A nanobody against the flagellar rod protein FlgB

The target is the bacterial flagellar basal body rod protein FlgB: MSLFDSTQLALETAMRGASMRQELLTNNLANINTPGYQRQDLDFHSALKSAQASGVDPTEVSFRPSTDPTRTVRADGSGLDADQESATLAKNTLEYQALVQVLGARNTIMQIAMGVR

The starting binder is this nanobody: QVQLVESGGGLVQPGGSLRLSCAASGFDSSTYTLLASGWFRQAPGQGLEAVAAIIEVIESTYYADSVKGRFTISRDNSKNTLYLQMNSLRAEDTAVYYCAALISDKRNRGKTYVYWGQGTLVTVSS

The two are predicted to dock like this:
């Protein structure tokens, strides 16, 4: 089986995970001042690694958002840091862009491999 | 700037082991980001085959079915060196092995480049 097929499925799945995480991080910012709101996040890297190790079809990977009760917005405005959430969101955007670049490079390398003959 | 140099190839008997190394020079982590790296091989009269890869962006490794369970890819970032541990070698593993790296240049708005090594010959013969 081709390594190119395996990496494509993993990259597409990772992009889906990064997109889902983007939505969660955006919601954290939208609720930065909402008392009782619990911060959400998604560790799609661990989910992807676990699915790959188990041989799970990447299209069937289920990403499960998590909450952290210790990261709850309190009435005095403490609990979440808007600057920290914004930085995390920007980093997630850069990761998504890097995944697109890897997929593009994989396609280019595959074309070179087919043309070397 | 960035140069990749493979080493560790040679002649080995079936069932033997070899460890390939791919040392990167000119890689400055403040200037460049490593996105992915991998090993490719070309057997006599055959096309280029992807053997193993690390996709650094998602911190995951991948292998061709023909080498799963026998080969292990790894990287030592402190030495900027990519490795391929090849165990239980077979005659069909005979090939020139190339390393490759996908690198993003932070100074050039993230433009990416693929660098290839010169190749190292692995011969598995009884």
């Amino acid at each position: 089986m081709s390594l190119f097929d395996s990496t494509q499925l993993a990259l597409e799945t990772a992009m889906r995970g990064a997109s889902m995480r983007q939505e969660l991080l955006t919601n954290n910012l939208a609720n930065i001042n909402t008392p009782g709101y619990q911060r959400q996040d998604l560790d799609f890297h661990s989910a992807l690694k676990s699915a790959q190790a188990s041989g799970v079809d990447p299209t069937e990977v289920s990403f499960r958002p998590s909450t952290d009760p210790t990261r709850t917005v309190r009435a005095d405005g403490s609990g979440l840091d808007a600057d920290q959430e914004s930085a995390t969101l920007a980093k997630n955007t850069l990761e998504y862009q890097a995944l697109v670049q890897v997929l593009g490079a994989r396609n280019t390398i595959m074309q070179i491999a087919m043309g070397v003959r | 700037q960035v140069q990749l140099v493979e080493s560790g190839g040679g002649l080995v008997q079936p069932g033997g082991s070899l460890r390939l190394s791919c040392a990167a020079s000119g890689f400055d982590s403040s200037t460049y980001t490593l996105l992915a790296s991998g090993w490719f091989r070309q057997a006599p009269g055959q096309g280029l085959e992807a053997v193993a890869a690390i996709i650094e962006v998602i911190e995951s490794t991948y292998y061709a079915d023909s080498v799963k369970g026998r080969f292990t890819i790894s990287r030592d970032n402190s030495k900027n060196t990519l490795y391929l541990q090849m165990n239980s070698l077979r005659a069909e593993d005979t090939a020139v092995y190339y390393c490759a790296a996908l690198i993003s240049d932070k100074r050039n708005r993230g433009k990416t480049y693929v660098y290839w090594g010169q190749g190292t010959l692995v011969t598995v013969s009884s």

The site is helical and largely nonpolar. The binder's CDR2 lies against target residues L3 to L11 and reaches target K49, Q52, A98 and L99. CDR1 and CDR3 meet the target stretch from Q101 to I109, while the framework covers target L3, F4, I109 and A113. Residues are numbered sequentially along each chain, not by an antibody scheme.

All structures and outcomes here are computed, with a modelled interface, not an experiment, deciding each ranking. Each candidate is made from the best design so far, its parent, and compared with it.

The first candidate changes A to Y at position 53, in CDR2, and ranks far worse. The parent's alanine rests against target L3. The tyrosine version cannot be placed reliably on the target, so its contacts are unknown, but a ring probably overfills a space suited to a methyl group. Alanine stays.

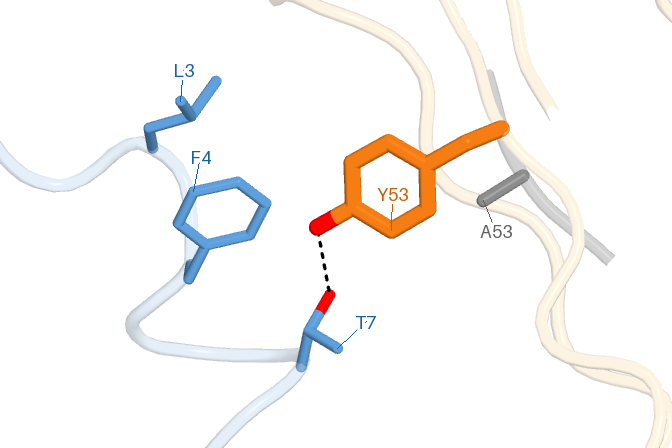
A to Y at binder position 53 with target L3, F4 and T7, showing the old side chain in gray, the new in orange and the target in blue. In every panel, a dashed line is a polar contact in that particular model; the text goes by what most predictions agree on, which may be fewer bonds.

E to R at position 59, also in CDR2, is predicted to impair binding. The glutamate forms a salt bridge with target K49. No dependable pose emerges with arginine, but replacing an attractive pair with two positive charges is a likely cause. The edit is dropped.

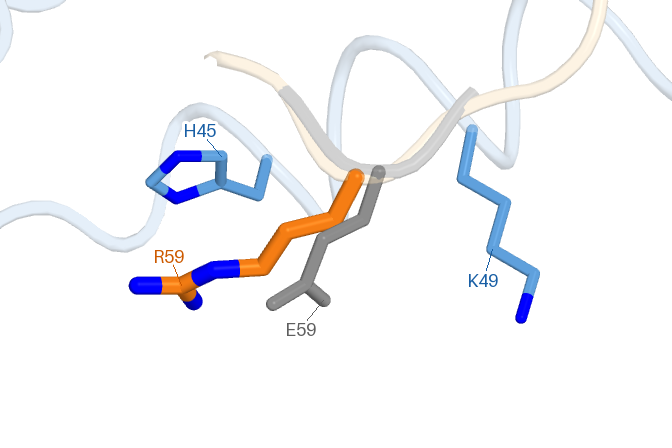
E to R at binder position 59, with target H45 and K49.

One candidate combines S to N at position 60, in CDR2, with L to Y at position 102, in CDR3. It ranks far worse and is discarded. In the parent, the serine only grazes target Q52, while the leucine lies on target V102 and A105. A larger, more polar ring may fit that nonpolar patch poorly, but the new complex is too uncertain to read, and neither edit can be blamed alone.

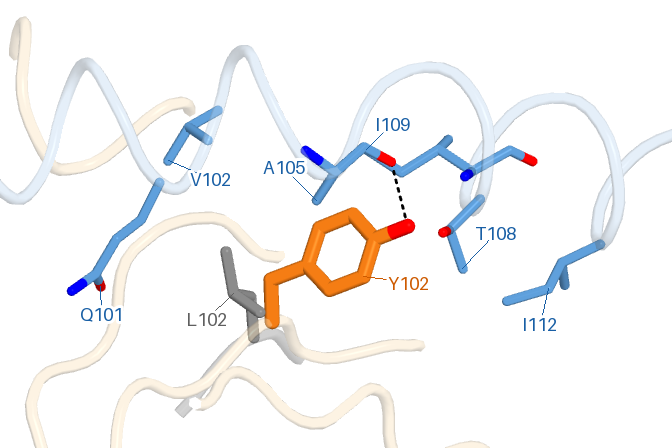
L to Y at binder position 102, with target Q101, V102, A105, T108, I109 and I112.

Y to I at position 62, in CDR2, is predicted to be harmful. The tyrosine spreads across target L3, S6, T7 and A10. The candidate has no trustworthy pose, though a shorter, branched side chain would plausibly cover less of this helix face. The parent stands.

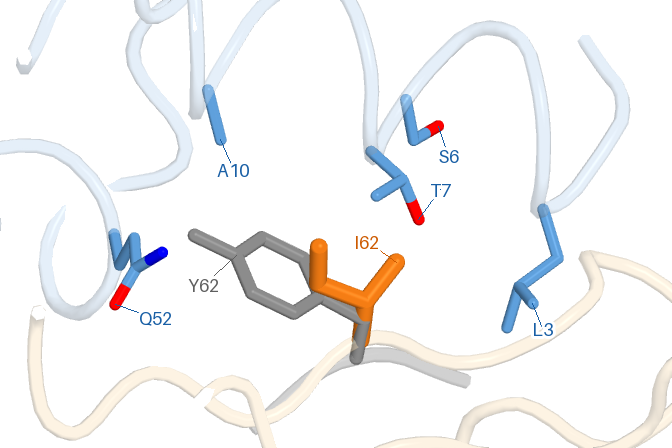
Y to I at binder position 62, with target L3, S6, T7, A10 and Q52.

With S to L at position 60, the design ranks better. Where serine brushes target Q52, leucine settles against target L48, K49 and Q52. Lysine and glutamine have polar tips but hydrocarbon stems, which probably join the target's leucine in offering a nonpolar surface. This candidate becomes the parent.

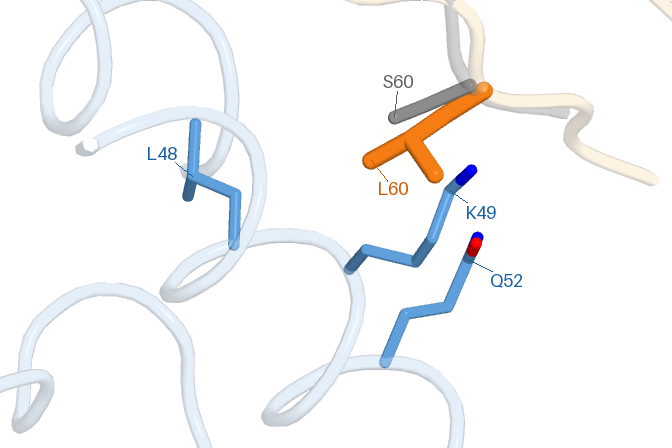
S to L at binder position 60, with target L48, K49 and Q52.

V to I at position 114, in CDR3, is predicted to improve binding greatly. In this parent, valine only just reaches target A105 and I109, whereas isoleucine sits against both and against target T108. Elsewhere, binder A36 gains contact with target V102, and binder Y62 loses target S6. One extra carbon seems to close a gap while preserving the branched shape. The edit is carried forward.

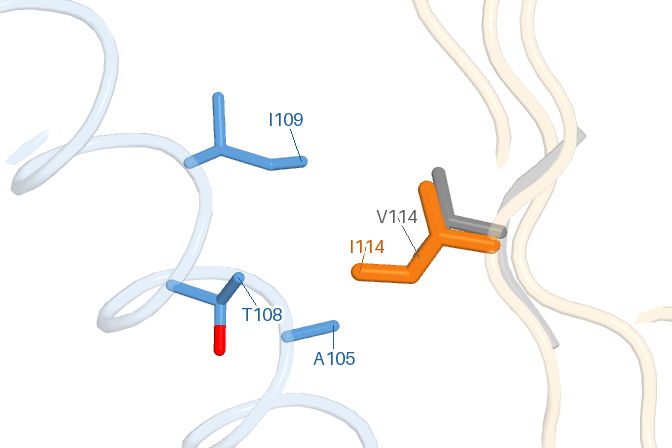
V to I at binder position 114, with target A105, T108 and I109.

Two CDR3 edits come together, S to R at position 104 and T to A at position 112, and the pair ranks better. The serine has no lasting contact, while arginine lies on target A98 and hydrogen bonds to target Q101 and the backbone of target L94. Alanine gives up threonine's hydrogen bond to target Q101 but still rests against it. Binder L35, Y62 and L102 also pick up target A98, S6 and Q101, respectively. This comparison alone cannot divide the credit, and both edits enter the parent.

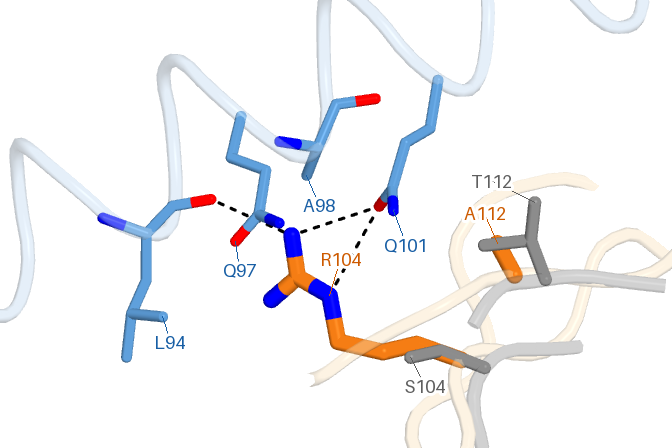
S to R at binder position 104 and T to A at 112, with target L94, Q97, A98 and Q101.

L to F at position 35, in CDR1, together with R to K at position 104, leaves the ranking about level. Phenylalanine meets target A98 and Q101, as leucine does, but lysine keeps none of arginine's contacts. Binder L102 and G110 lose their hold on target Q101, and binder A112 exchanges packing against it for a backbone hydrogen bond. This region appears to accept more than one arrangement. Neither edit is kept.

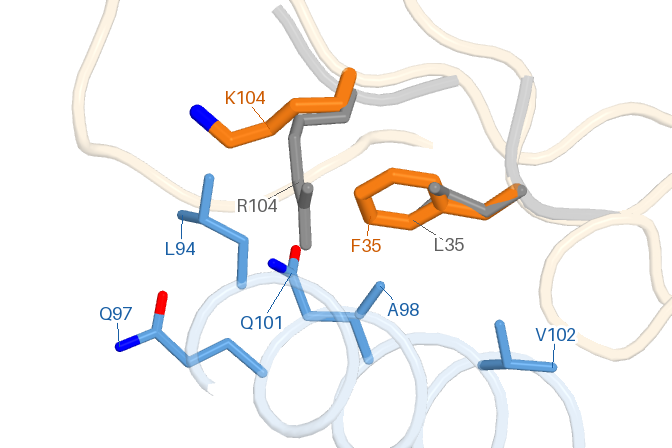
L to F at binder position 35 and R to K at 104, with target L94, Q97, A98, Q101 and V102.

I to L at position 58, in CDR2, is predicted to be harmless but brings no gain. Isoleucine sits loosely among target A10, A14, L48, K49 and L99, and leucine presses more closely on A14 and L99. However, binder L60 loses target L48 and binder Y62 loses target A10, so the changes may cancel. Isoleucine remains.

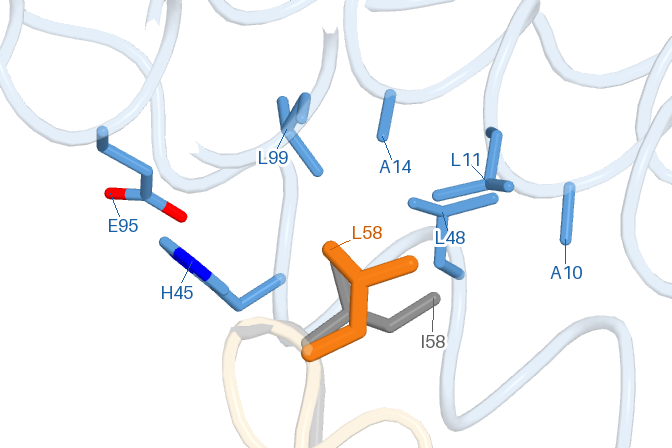
I to L at binder position 58, with target A10, L11, A14, H45, L48, E95 and L99.

The candidate with V to Y at position 57, in CDR2, ranks worse. Valine fits against target E95, A98 and L99. Tyrosine keeps the first two but loses L99, although binder I55 gains target V102. The compact valine probably reaches nonpolar surface that the long ring cannot, and it is retained.

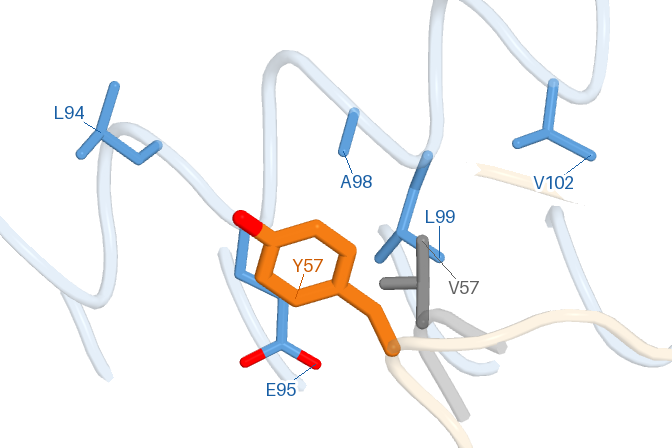
V to Y at binder position 57, with target L94, E95, A98, L99 and V102.

Changing I to H at position 58 is predicted to be harmful. Histidine skims the same target residues as isoleucine, plus L11 and H45, without seating firmly. Binder I55 gains target V102, while binder Y62 loses target S6. Since leucine is tolerated here, the likely cost is a polar ring in mostly nonpolar surroundings. The parent is unchanged.

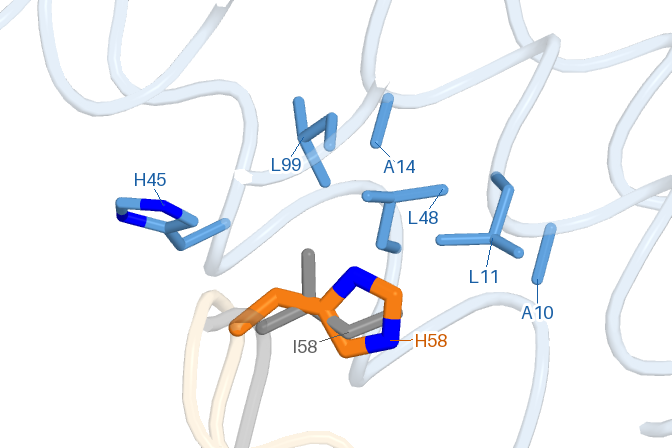
I to H at binder position 58, with target A10, L11, A14, H45, L48 and L99.

R to S at position 104 restores the starting residue and ranks about the same. Arginine's contacts with target L94, A98 and Q101 disappear. Binder L35 also loses target Q101, while binder A112 gains a backbone hydrogen bond to it. Arginine therefore looks dispensable, which points to alanine at position 112 as the source of the pair's earlier gain, though the contacts do not show why. The parent keeps arginine.

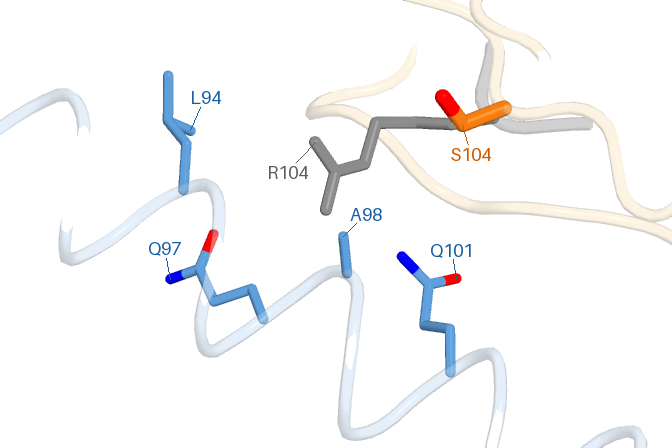
R to S at binder position 104, with target L94, Q97, A98 and Q101.

I to W at position 55, in CDR2, is predicted to impair binding severely. Isoleucine lies against target T7 and L11. Tryptophan stays on T7, adds a hydrogen bond to it and reaches target V102, but leaves L11. Around it, binder V57 trades target E95 for V102, and binder L35 and A36 lose target Q101 and V102, respectively. The bulky ring seems to displace its neighbours at a cost the new bond cannot repay. The edit is rejected.

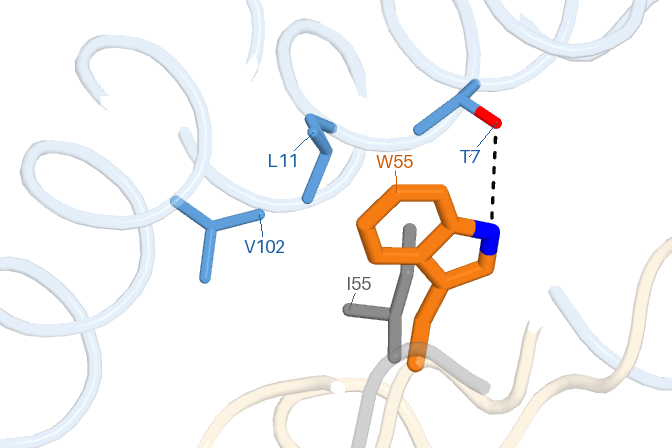
I to W at binder position 55, with target T7, L11 and V102.

After R to W at position 104, the ranking is essentially unchanged. Tryptophan lies along target Q97, A98 and Q101 without arginine's hydrogen bonds, and the backbone hydrogen bond to target Q101 passes from binder G110 to A112. With such different side chains tolerated, this position probably contributes little. Arginine stays.

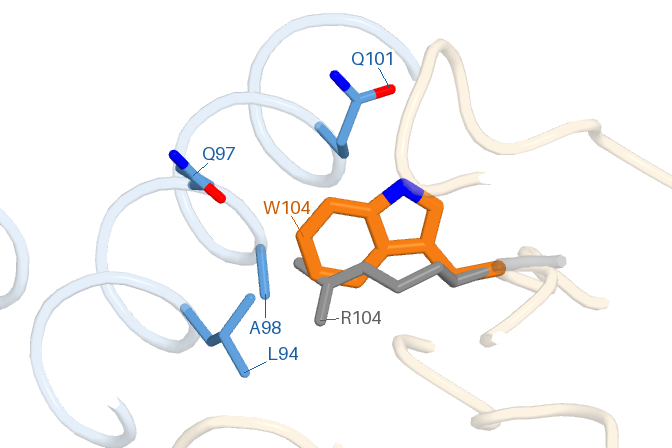
R to W at binder position 104, with target L94, Q97, A98 and Q101.

R to Q at position 109, in CDR3, is predicted to be neutral. Neither side chain engages the target persistently, which probably explains why removing the charge matters so little. The edit is not adopted.

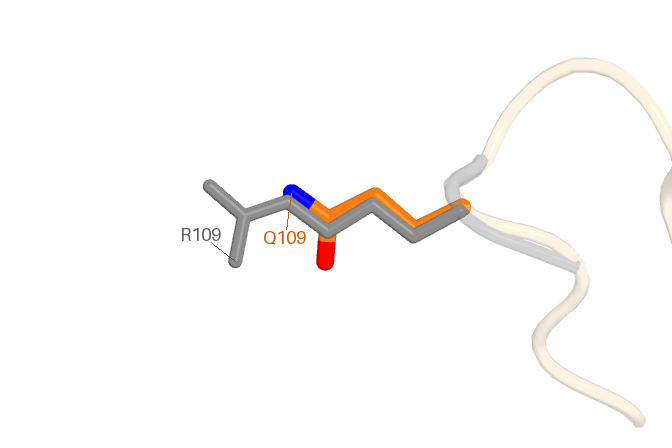
R to Q at binder position 109, with no target residue near enough to be drawn.

A candidate carrying L to Y at position 35 ranks alongside the parent. Tyrosine keeps leucine's contacts with target A98 and Q101 and adds V102. Binder R104 loses its hydrogen bond to target Q101, and binder A112 swaps packing there for a backbone hydrogen bond. There seems to be room for a ring but no net reward, and leucine remains.

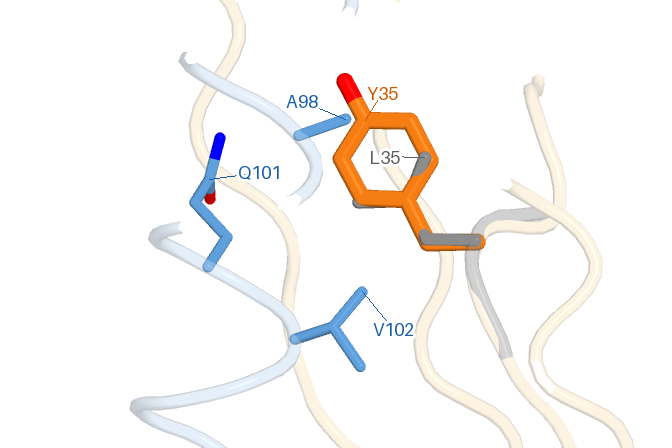
L to Y at binder position 35, with target A98, Q101 and V102.

Y to S at position 62 ranks worse and is set aside. Of target L3, S6, T7 and A10, serine reaches only L3. Binder L60 also slips off target L48 and K49, although binder I58 gains target A14. Together with the isoleucine result, this suggests that the ring's breadth matters, both for covering the helix and perhaps for steadying CDR2.

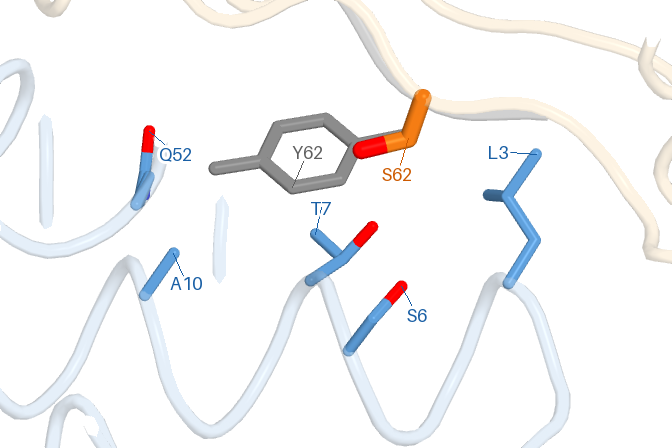
Y to S at binder position 62, with target L3, S6, T7, A10 and Q52.

The best design overall carries S to L at position 60, S to R at position 104, T to A at position 112 and V to I at position 114. It ranks far better than the start, and its interface is predicted with confidence.

Its sequence is: QVQLVESGGGLVQPGGSLRLSCAASGFDSSTYTLLASGWFRQAPGQGLEAVAAIIEVIELTYYADSVKGRFTISRDNSKNTLYLQMNSLRAEDTAVYYCAALIRDKRNRGKAYIYWGQGTLVTVSS

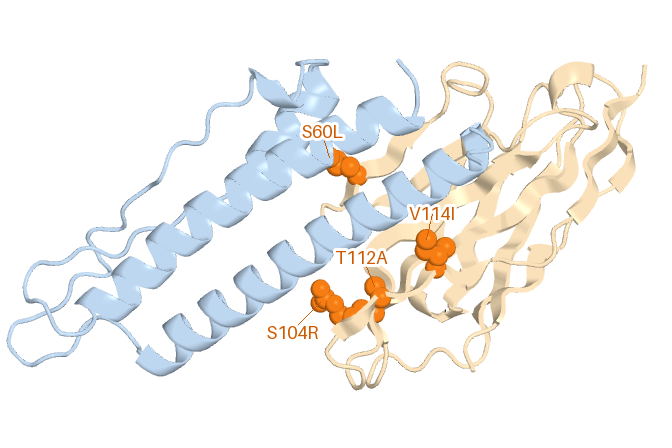
The whole final complex, with the target in pale blue, the binder in pale orange and the side chains that differ from the start as orange spheres.

For this target, the predictions favor nonpolar side chains closely sized to the helical surface. The clearest gains come from tightening loose contacts: binder I114 against target A105, T108 and I109, and binder L60 against target L48, K49 and Q52. In the rest of CDR2, they favor a small residue at position 53, compact aliphatic ones at 55 and 57, isoleucine or leucine at 58, an acid at 59 facing target K49, and a broad ring at 62. In CDR3, alanine at 112 has indirect support, and leucine at 102 is the cautious choice, since its replacement is tested only in a pair. Binder positions 35, 104 and 109 tolerate every replacement tried.

The predictions argue against large aromatic rings at binder positions 53, 55 and 57, a polar ring at 58, a positive charge at 59, and smaller side chains in place of the tyrosine at 62.